The starting design was a 78-residue minibinder modelled against a maleate cis-trans isomerase family protein from Hyphomicrobiales, whose sequence here may represent a single domain.

Target sequence: MKYTSPAHASIVALRQLNAKRIALLSPYELALHRLLPPFLRENGFEISADGTFATSSGTENNKLHRDSIFTAAKELVRHNSPDALFMSCTAMPIVPHIETLEREIGIPVISSTQAMAWDALRLIGYTRPINGFGRLLASPRL

Starting design: MKKLSKKEREEEIKILESFIKKVDEIYEEAKEESDYSEDDLELLANALDSLQEELEKYEDDEDEKRYKEAKDAKFYFN

All structures and reported effects on binding came from computation, not from experiment.

The binder sat on the target through two helices and a short C-terminal strand. On helix 1, binder I15, L16, F19 and I26 covered a largely hydrophobic surface that included target V95, P96, L121, Y126, I130 and F133. On helix 2, binder L43 and L44 rested against target I124, binder D40 formed a salt bridge with target K2, and binder E54 hydrogen bonded to target T113 and the backbone of target I94 and V95. The binder's tail paired with a target strand through backbone hydrogen bonds to target D50 and T52. This design was the first baseline, and each variant was compared with the baseline from which it was made.

The substitution K22Y, in helix 1, was predicted to be deleterious. The lysine had only grazed target I130, whereas the tyrosine lay against target I130 and Y126 and hydrogen bonded to the latter. One turn away, however, binder F19 lost its contact with target V95. The bulky ring may have made its own contacts at the expense of neighbouring packing. K22 was retained.

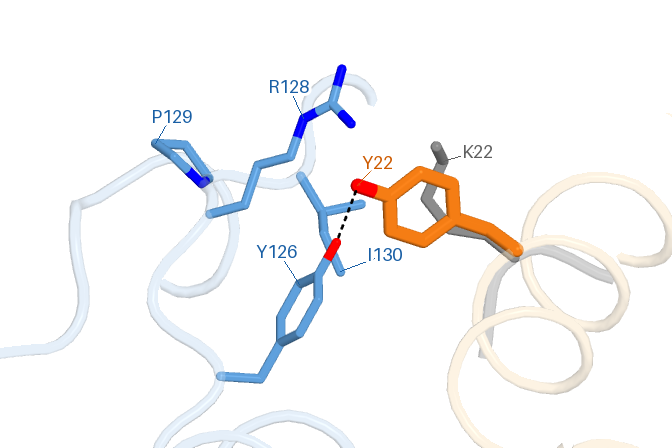
Binder K22Y beside target Y126, R128 and I130, with the old side chain in gray, the new one in orange and target residues in blue. The close-ups each come from a single predicted structure, whose polar contacts are dashed; the text goes by what most predictions agree on, which may be fewer bonds.

Y67R, in the loop following helix 2, was predicted to be neutral. The tyrosine had made marginal contact with target K63, and the arginine settled against target K63 and H65. Any benefit from this closer fit may have been offset by placing a positive charge next to a lysine. The starting design remained the baseline.

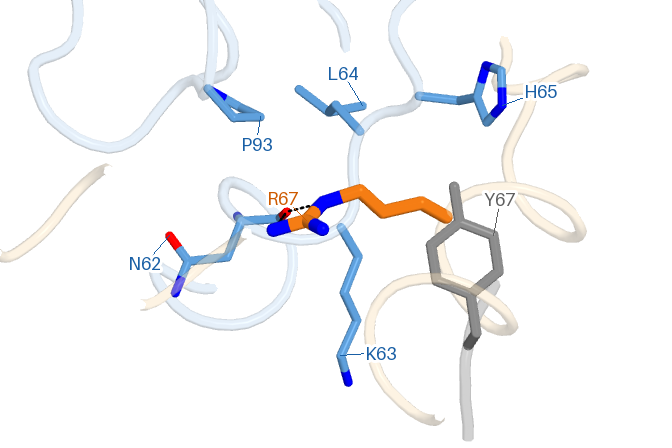
Binder Y67R near target K63, L64 and H65, with the old binder superimposed on the new pose.

With D60G, earlier in the same loop, predicted affinity increased. The aspartate had been at the edge of contact with target K63, and the glycine had no stable target partner. Binder E54 also lost its contact with target P93, and binder Y58 its hydrogen bond to that residue's backbone. The contacts therefore did not explain the gain, although glycine permits backbone conformations that might have eased the turn out of helix 2. This variant became the baseline.

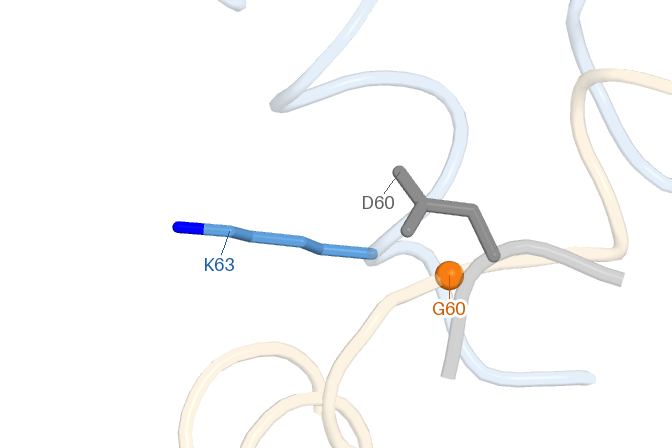
Binder D60G and target K63.

I15K, in helix 1, decreased predicted affinity. The isoleucine had lain against target P96 and F133. The lysine kept those contacts and added a salt bridge to target E99 and a hydrogen bond to the backbone of target G132, while binder E54 and Y58 recovered their interactions with target P93. The new polar bonds may not have repaid the cost of removing water from a charged group beside a hydrophobic patch. The baseline was unchanged.

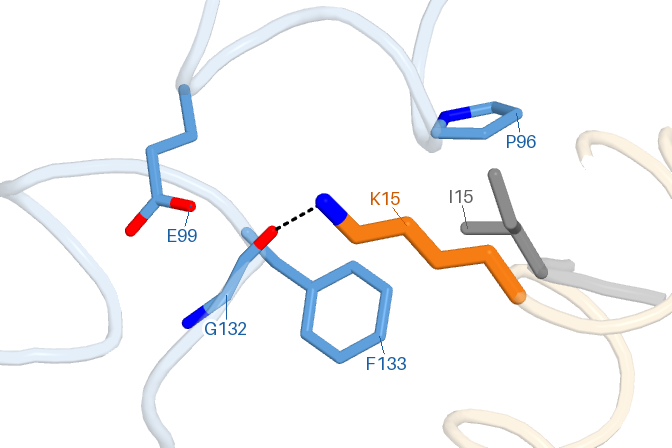
Binder I15K among target P96, E99, G132 and F133.

A variant combining K2N near the N terminus, S18Y in helix 1, E54F in helix 2 and F77T in the strand was predicted to be strongly deleterious. Phenylalanine at binder position 54 touched target A91, M92 and P93 but could not reproduce the glutamate's hydrogen bonds to target I94, V95 and T113. Threonine at position 77 gave up the ring's packing against target A49, E75, L76 and H79. Binder Y18 reached target F133, and position 2 contributed little before or after. Binder A47, L51 and Y58 also lost contacts, suggesting that helix 2 had loosened. E54F and F77T were plausible causes, but neither was tested alone, and all four substitutions were discarded.

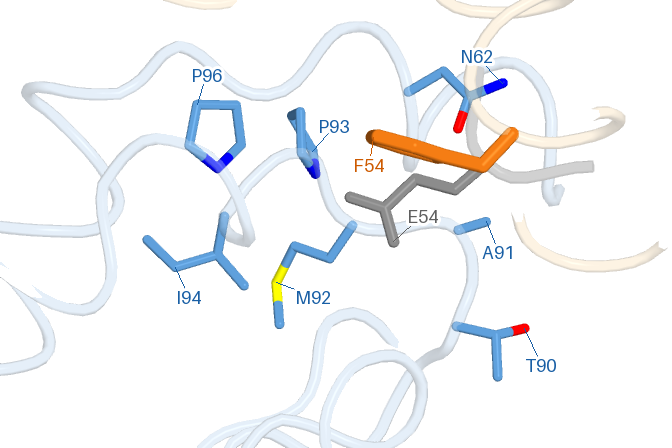
Binder E54F with target A91, M92, P93 and I94.

Y36S, in the loop between the helices, lowered predicted affinity. The tyrosine ring had leaned on target I124, whereas the short serine made no lasting contact. Binder K22 gained contact with target I130 and binder Y58 a hydrogen bond to the backbone of target P93, but these apparently did not compensate for the lost hydrophobic cover. Y36 was kept.

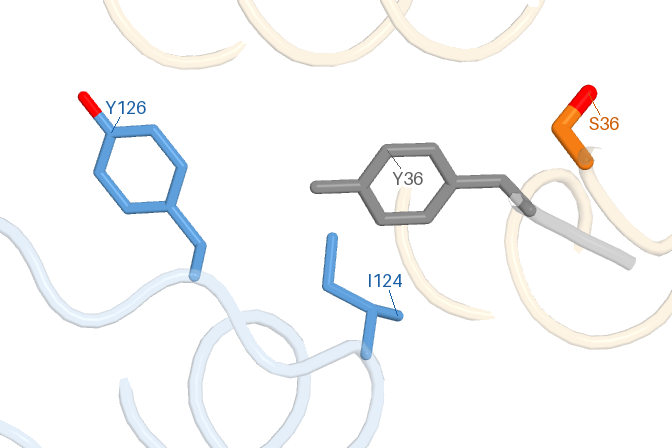
Binder Y36S next to target I124 and Y126.

Together, L44A in helix 2 and F75L, F77Y and N78D in the tail were predicted to be deleterious. The alanine no longer reached target I124. Binder F75 had spread across target L25, G51, T52, F53, A72 and L76, while the leucine met only target E75 and L76. Binder Y77 kept just the contacts with target A49 and H79, and binder D78 lacked the asparagine's hydrogen bonds to target D50, possibly through charge repulsion. The binder also shifted on the target, and its D40 lost the salt bridge to target K2. A weaker hold by the tail was a likely contributor, though no single substitution could be blamed. None was carried forward.

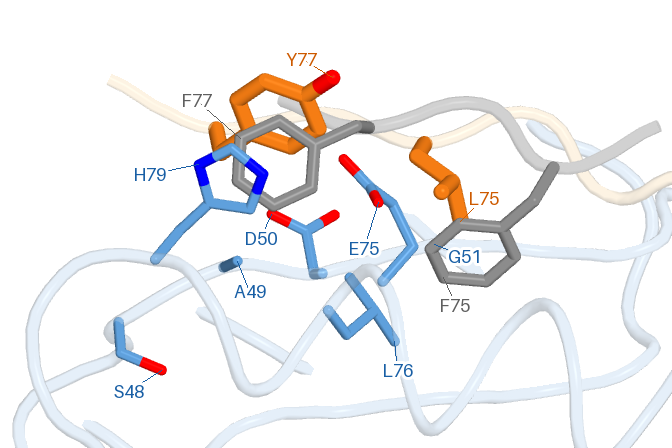
Binder F75L and F77Y near target A49, E75, L76 and H79, with the old binder superimposed on the new pose.

F19L, in helix 1, was predicted to be beneficial. The phenylalanine had contacted target V95, A117, I130, F133 and L137, of which the leucine kept only F133 and L137. Binder A47 also lost contact with target A117. The gain was thus not evident from the contacts, although a smaller, more flexible hydrophobic side chain may have fitted with less strain. F19L joined D60G in the baseline.

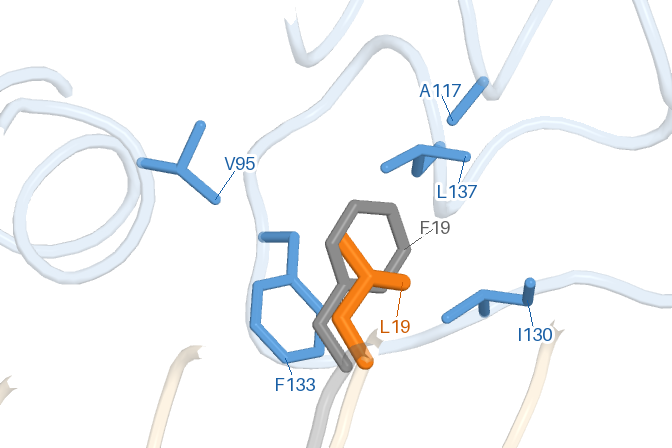
Binder F19L among target V95, A117, I130, F133 and L137.

With Y58F, at the end of helix 2, predicted affinity decreased. Both rings rested on target P93 and P96, so the contacts offered no direct explanation. Binder Y58 had hydrogen bonded to the backbone of target P93 in some earlier models, though not in this baseline, which hinted at a polar role for its hydroxyl. The tyrosine stayed.

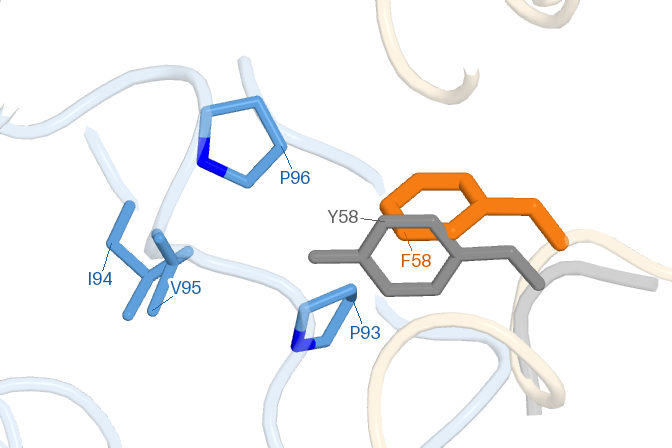
Binder Y58F alongside target P93, I94, V95 and P96.

L43M, in helix 2, was predicted to be deleterious. The leucine had nestled among target K2, Y3, A120, L123 and I124, bridging the target's N terminus and one of its helices. The methionine contacted only target T4 and L123. New interactions elsewhere, including a hydrogen bond from binder S50 to target T113, did not make up the difference. The branched leucine probably filled this site better than the linear methionine, and it was retained.

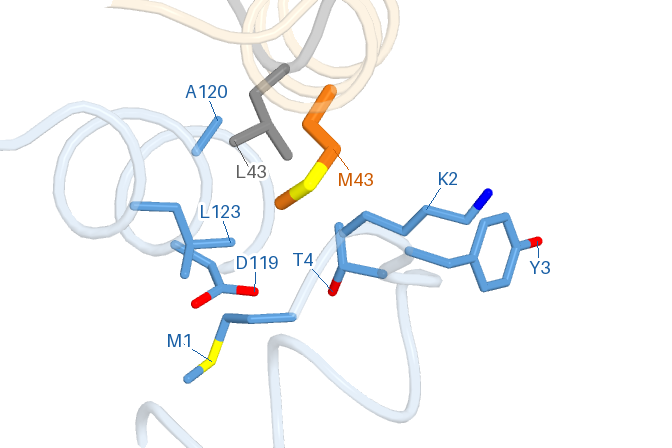
Binder L43M with target K2, Y3, T4, A120 and L123.

The charge reversal E54K, in helix 2, caused a large decrease in predicted affinity. The glutamate's hydrogen bonds to target T113 and the backbone of target I94 and V95 gave way to a bond with the backbone of target T90. A carboxylate can accept hydrogen bonds from backbone amides, which a lysine ammonium group cannot do. Binder L16, L19 and L51 also lost contact with target V95, L137 and T113, respectively, although the loop after helix 2 gained interactions with target E60 and K63. Consistent with the variant containing E54F, this suggested that the glutamate anchored the surrounding packing. E54 was kept.

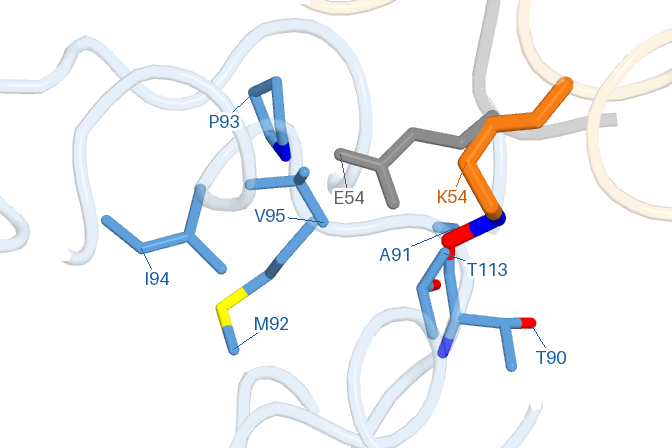
Binder E54K near target T90, I94, V95 and T113.

L19I, in helix 1, reduced predicted affinity. The isoleucine preserved the leucine's contact with target F133 but lost that with target L137. Because these side chains are equal in size and differ in where they branch, shape appeared to matter here, with leucine preferred over both its isomer and the larger phenylalanine. The baseline kept L19.

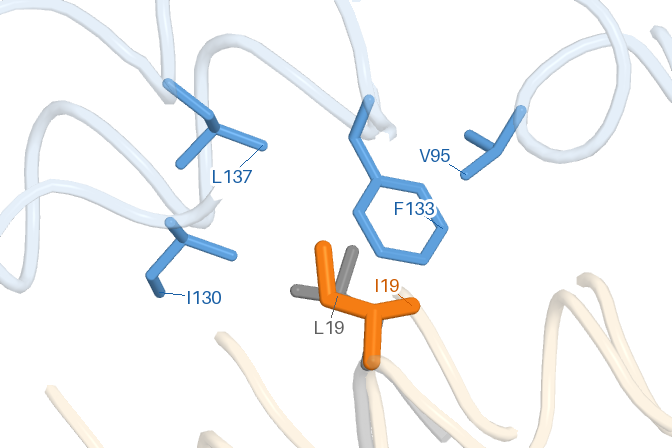
Binder L19I with target V95, I130, F133 and L137.

The combination of E12D and I15K in helix 1 with D39E and S50V in helix 2 was predicted to be beneficial. Binder D12 kept the hydrogen bond to target H97, lost contact with target P96 and formed a salt bridge with target R66. Binder K15 lay along target P96 and F133, as the isoleucine had, and bonded to the backbone of target G132. Where their predecessors had scarcely reached, binder E39 met target M1 and binder V50 sat against target T113 and M116. The binder's strand also slid along its partner, with binder K74 replacing Y76 opposite target T52.

Since I15K alone had been deleterious in an earlier baseline, the lysine either behaved differently in this setting or was outweighed by the other substitutions. The gain could not be assigned to any one of them, and all four entered the baseline.

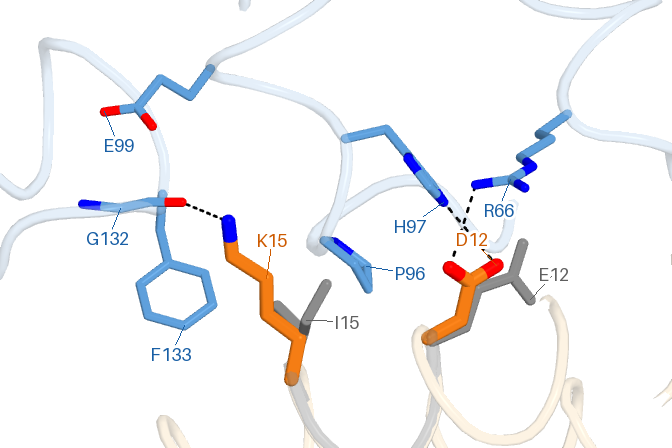
Binder E12D and I15K with target R66, P96, H97, G132 and F133.

K71D, in the loop before the strand, left predicted affinity essentially unchanged. Although binder K71 had formed a salt bridge with target D67 in the starting design, it had no persistent partner in this baseline, and neither did the aspartate. This probably explained why the charge reversal was tolerated. Nearby, binder F75 gained packing while the strand lost backbone hydrogen bonds to target D50 and T52. The substitution was not adopted.

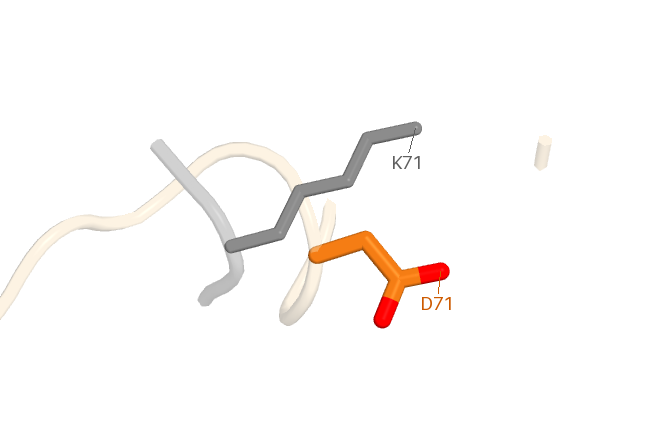
Binder K71D, with the old binder superimposed on the new pose and no target residue near enough to be drawn.

N78H, at the C terminus, was predicted to be neutral. Both residues contacted target I47 and S48 and paired with the latter through the backbone. The histidine exchanged a hydrogen bond to the backbone of target I47 for bonds to target R41 and D50, and also touched target A49. Such bonds at a chain end may have offered little advantage over bonds to water. N78 remained.

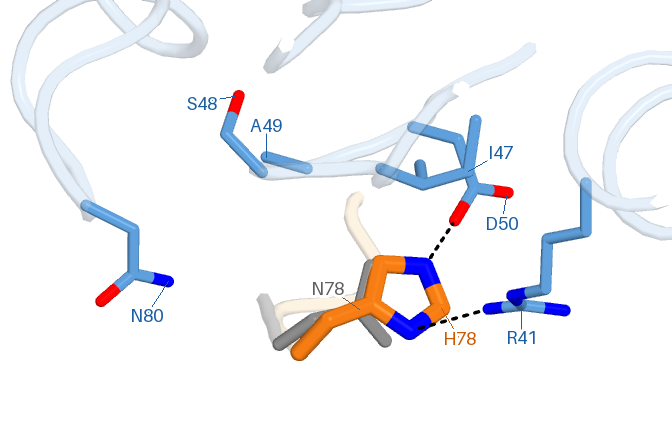
Binder N78H beside target R41, I47, S48 and D50.

A variant carrying E8D and L19F in helix 1, K57E in helix 2 and E69Q in the following loop showed no clear change in predicted affinity. Binder D8 preserved the salt bridge to target R66, binder F19 added contact with target A117, and binder E57 gained a salt bridge to target K63. Position 69 stayed peripheral, while binder L51 lost its contact with target A117. Given the earlier preference for leucine at position 19, a cost there may have cancelled a gain elsewhere, but the effects were not separated. The baseline was retained.

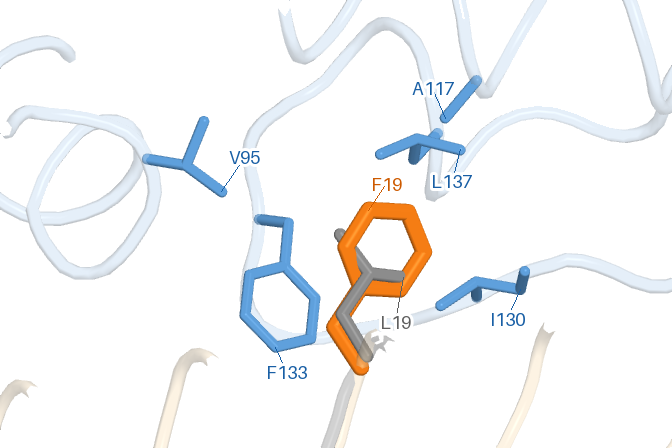
Binder L19F among target V95, A117, I130, F133 and L137.

The best design overall carried E12D, I15K, F19L, D39E, S50V and D60G. Its predicted affinity was much higher than that of the starting design, and its interface was modelled with confidence.

Final design: MKKLSKKEREEDIKKLESLIKKVDEIYEEAKEESDYSEEDLELLANALDVLQEELEKYEGDEDEKRYKEAKDAKFYFN

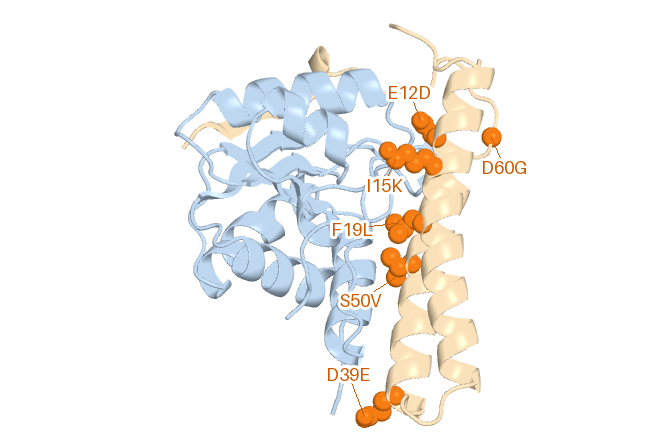
The final complex, with the target in pale blue, the binder in pale orange and side chains that differ from the starting design as orange spheres.

For this target, the predictions most clearly favored a glutamate at binder position 54, hydrogen bonded to target T113 and the backbone of target I94 and V95. Around it they favored side chains of particular shapes: leucine at binder position 19 against target F133 and L137, leucine at 43 against target L123 and I124, tyrosine at 36 over target I124, and tyrosine at 58 beside target P93 and P96. Glycine was preferred to aspartate at loop position 60. Support for phenylalanines at 75 and 77 on the paired strand, and for aspartate at 12, glutamate at 39 and valine at 50, came only from combined substitutions.

The predictions disfavored a positive charge at binder position 54, a small side chain at 36 and tyrosine at 22, as well as the seemingly conservative L19I, L43M and Y58F. Lysine at 15 was accepted only alongside other changes, and extra contacts at binder positions 67 and 78 brought no predicted benefit.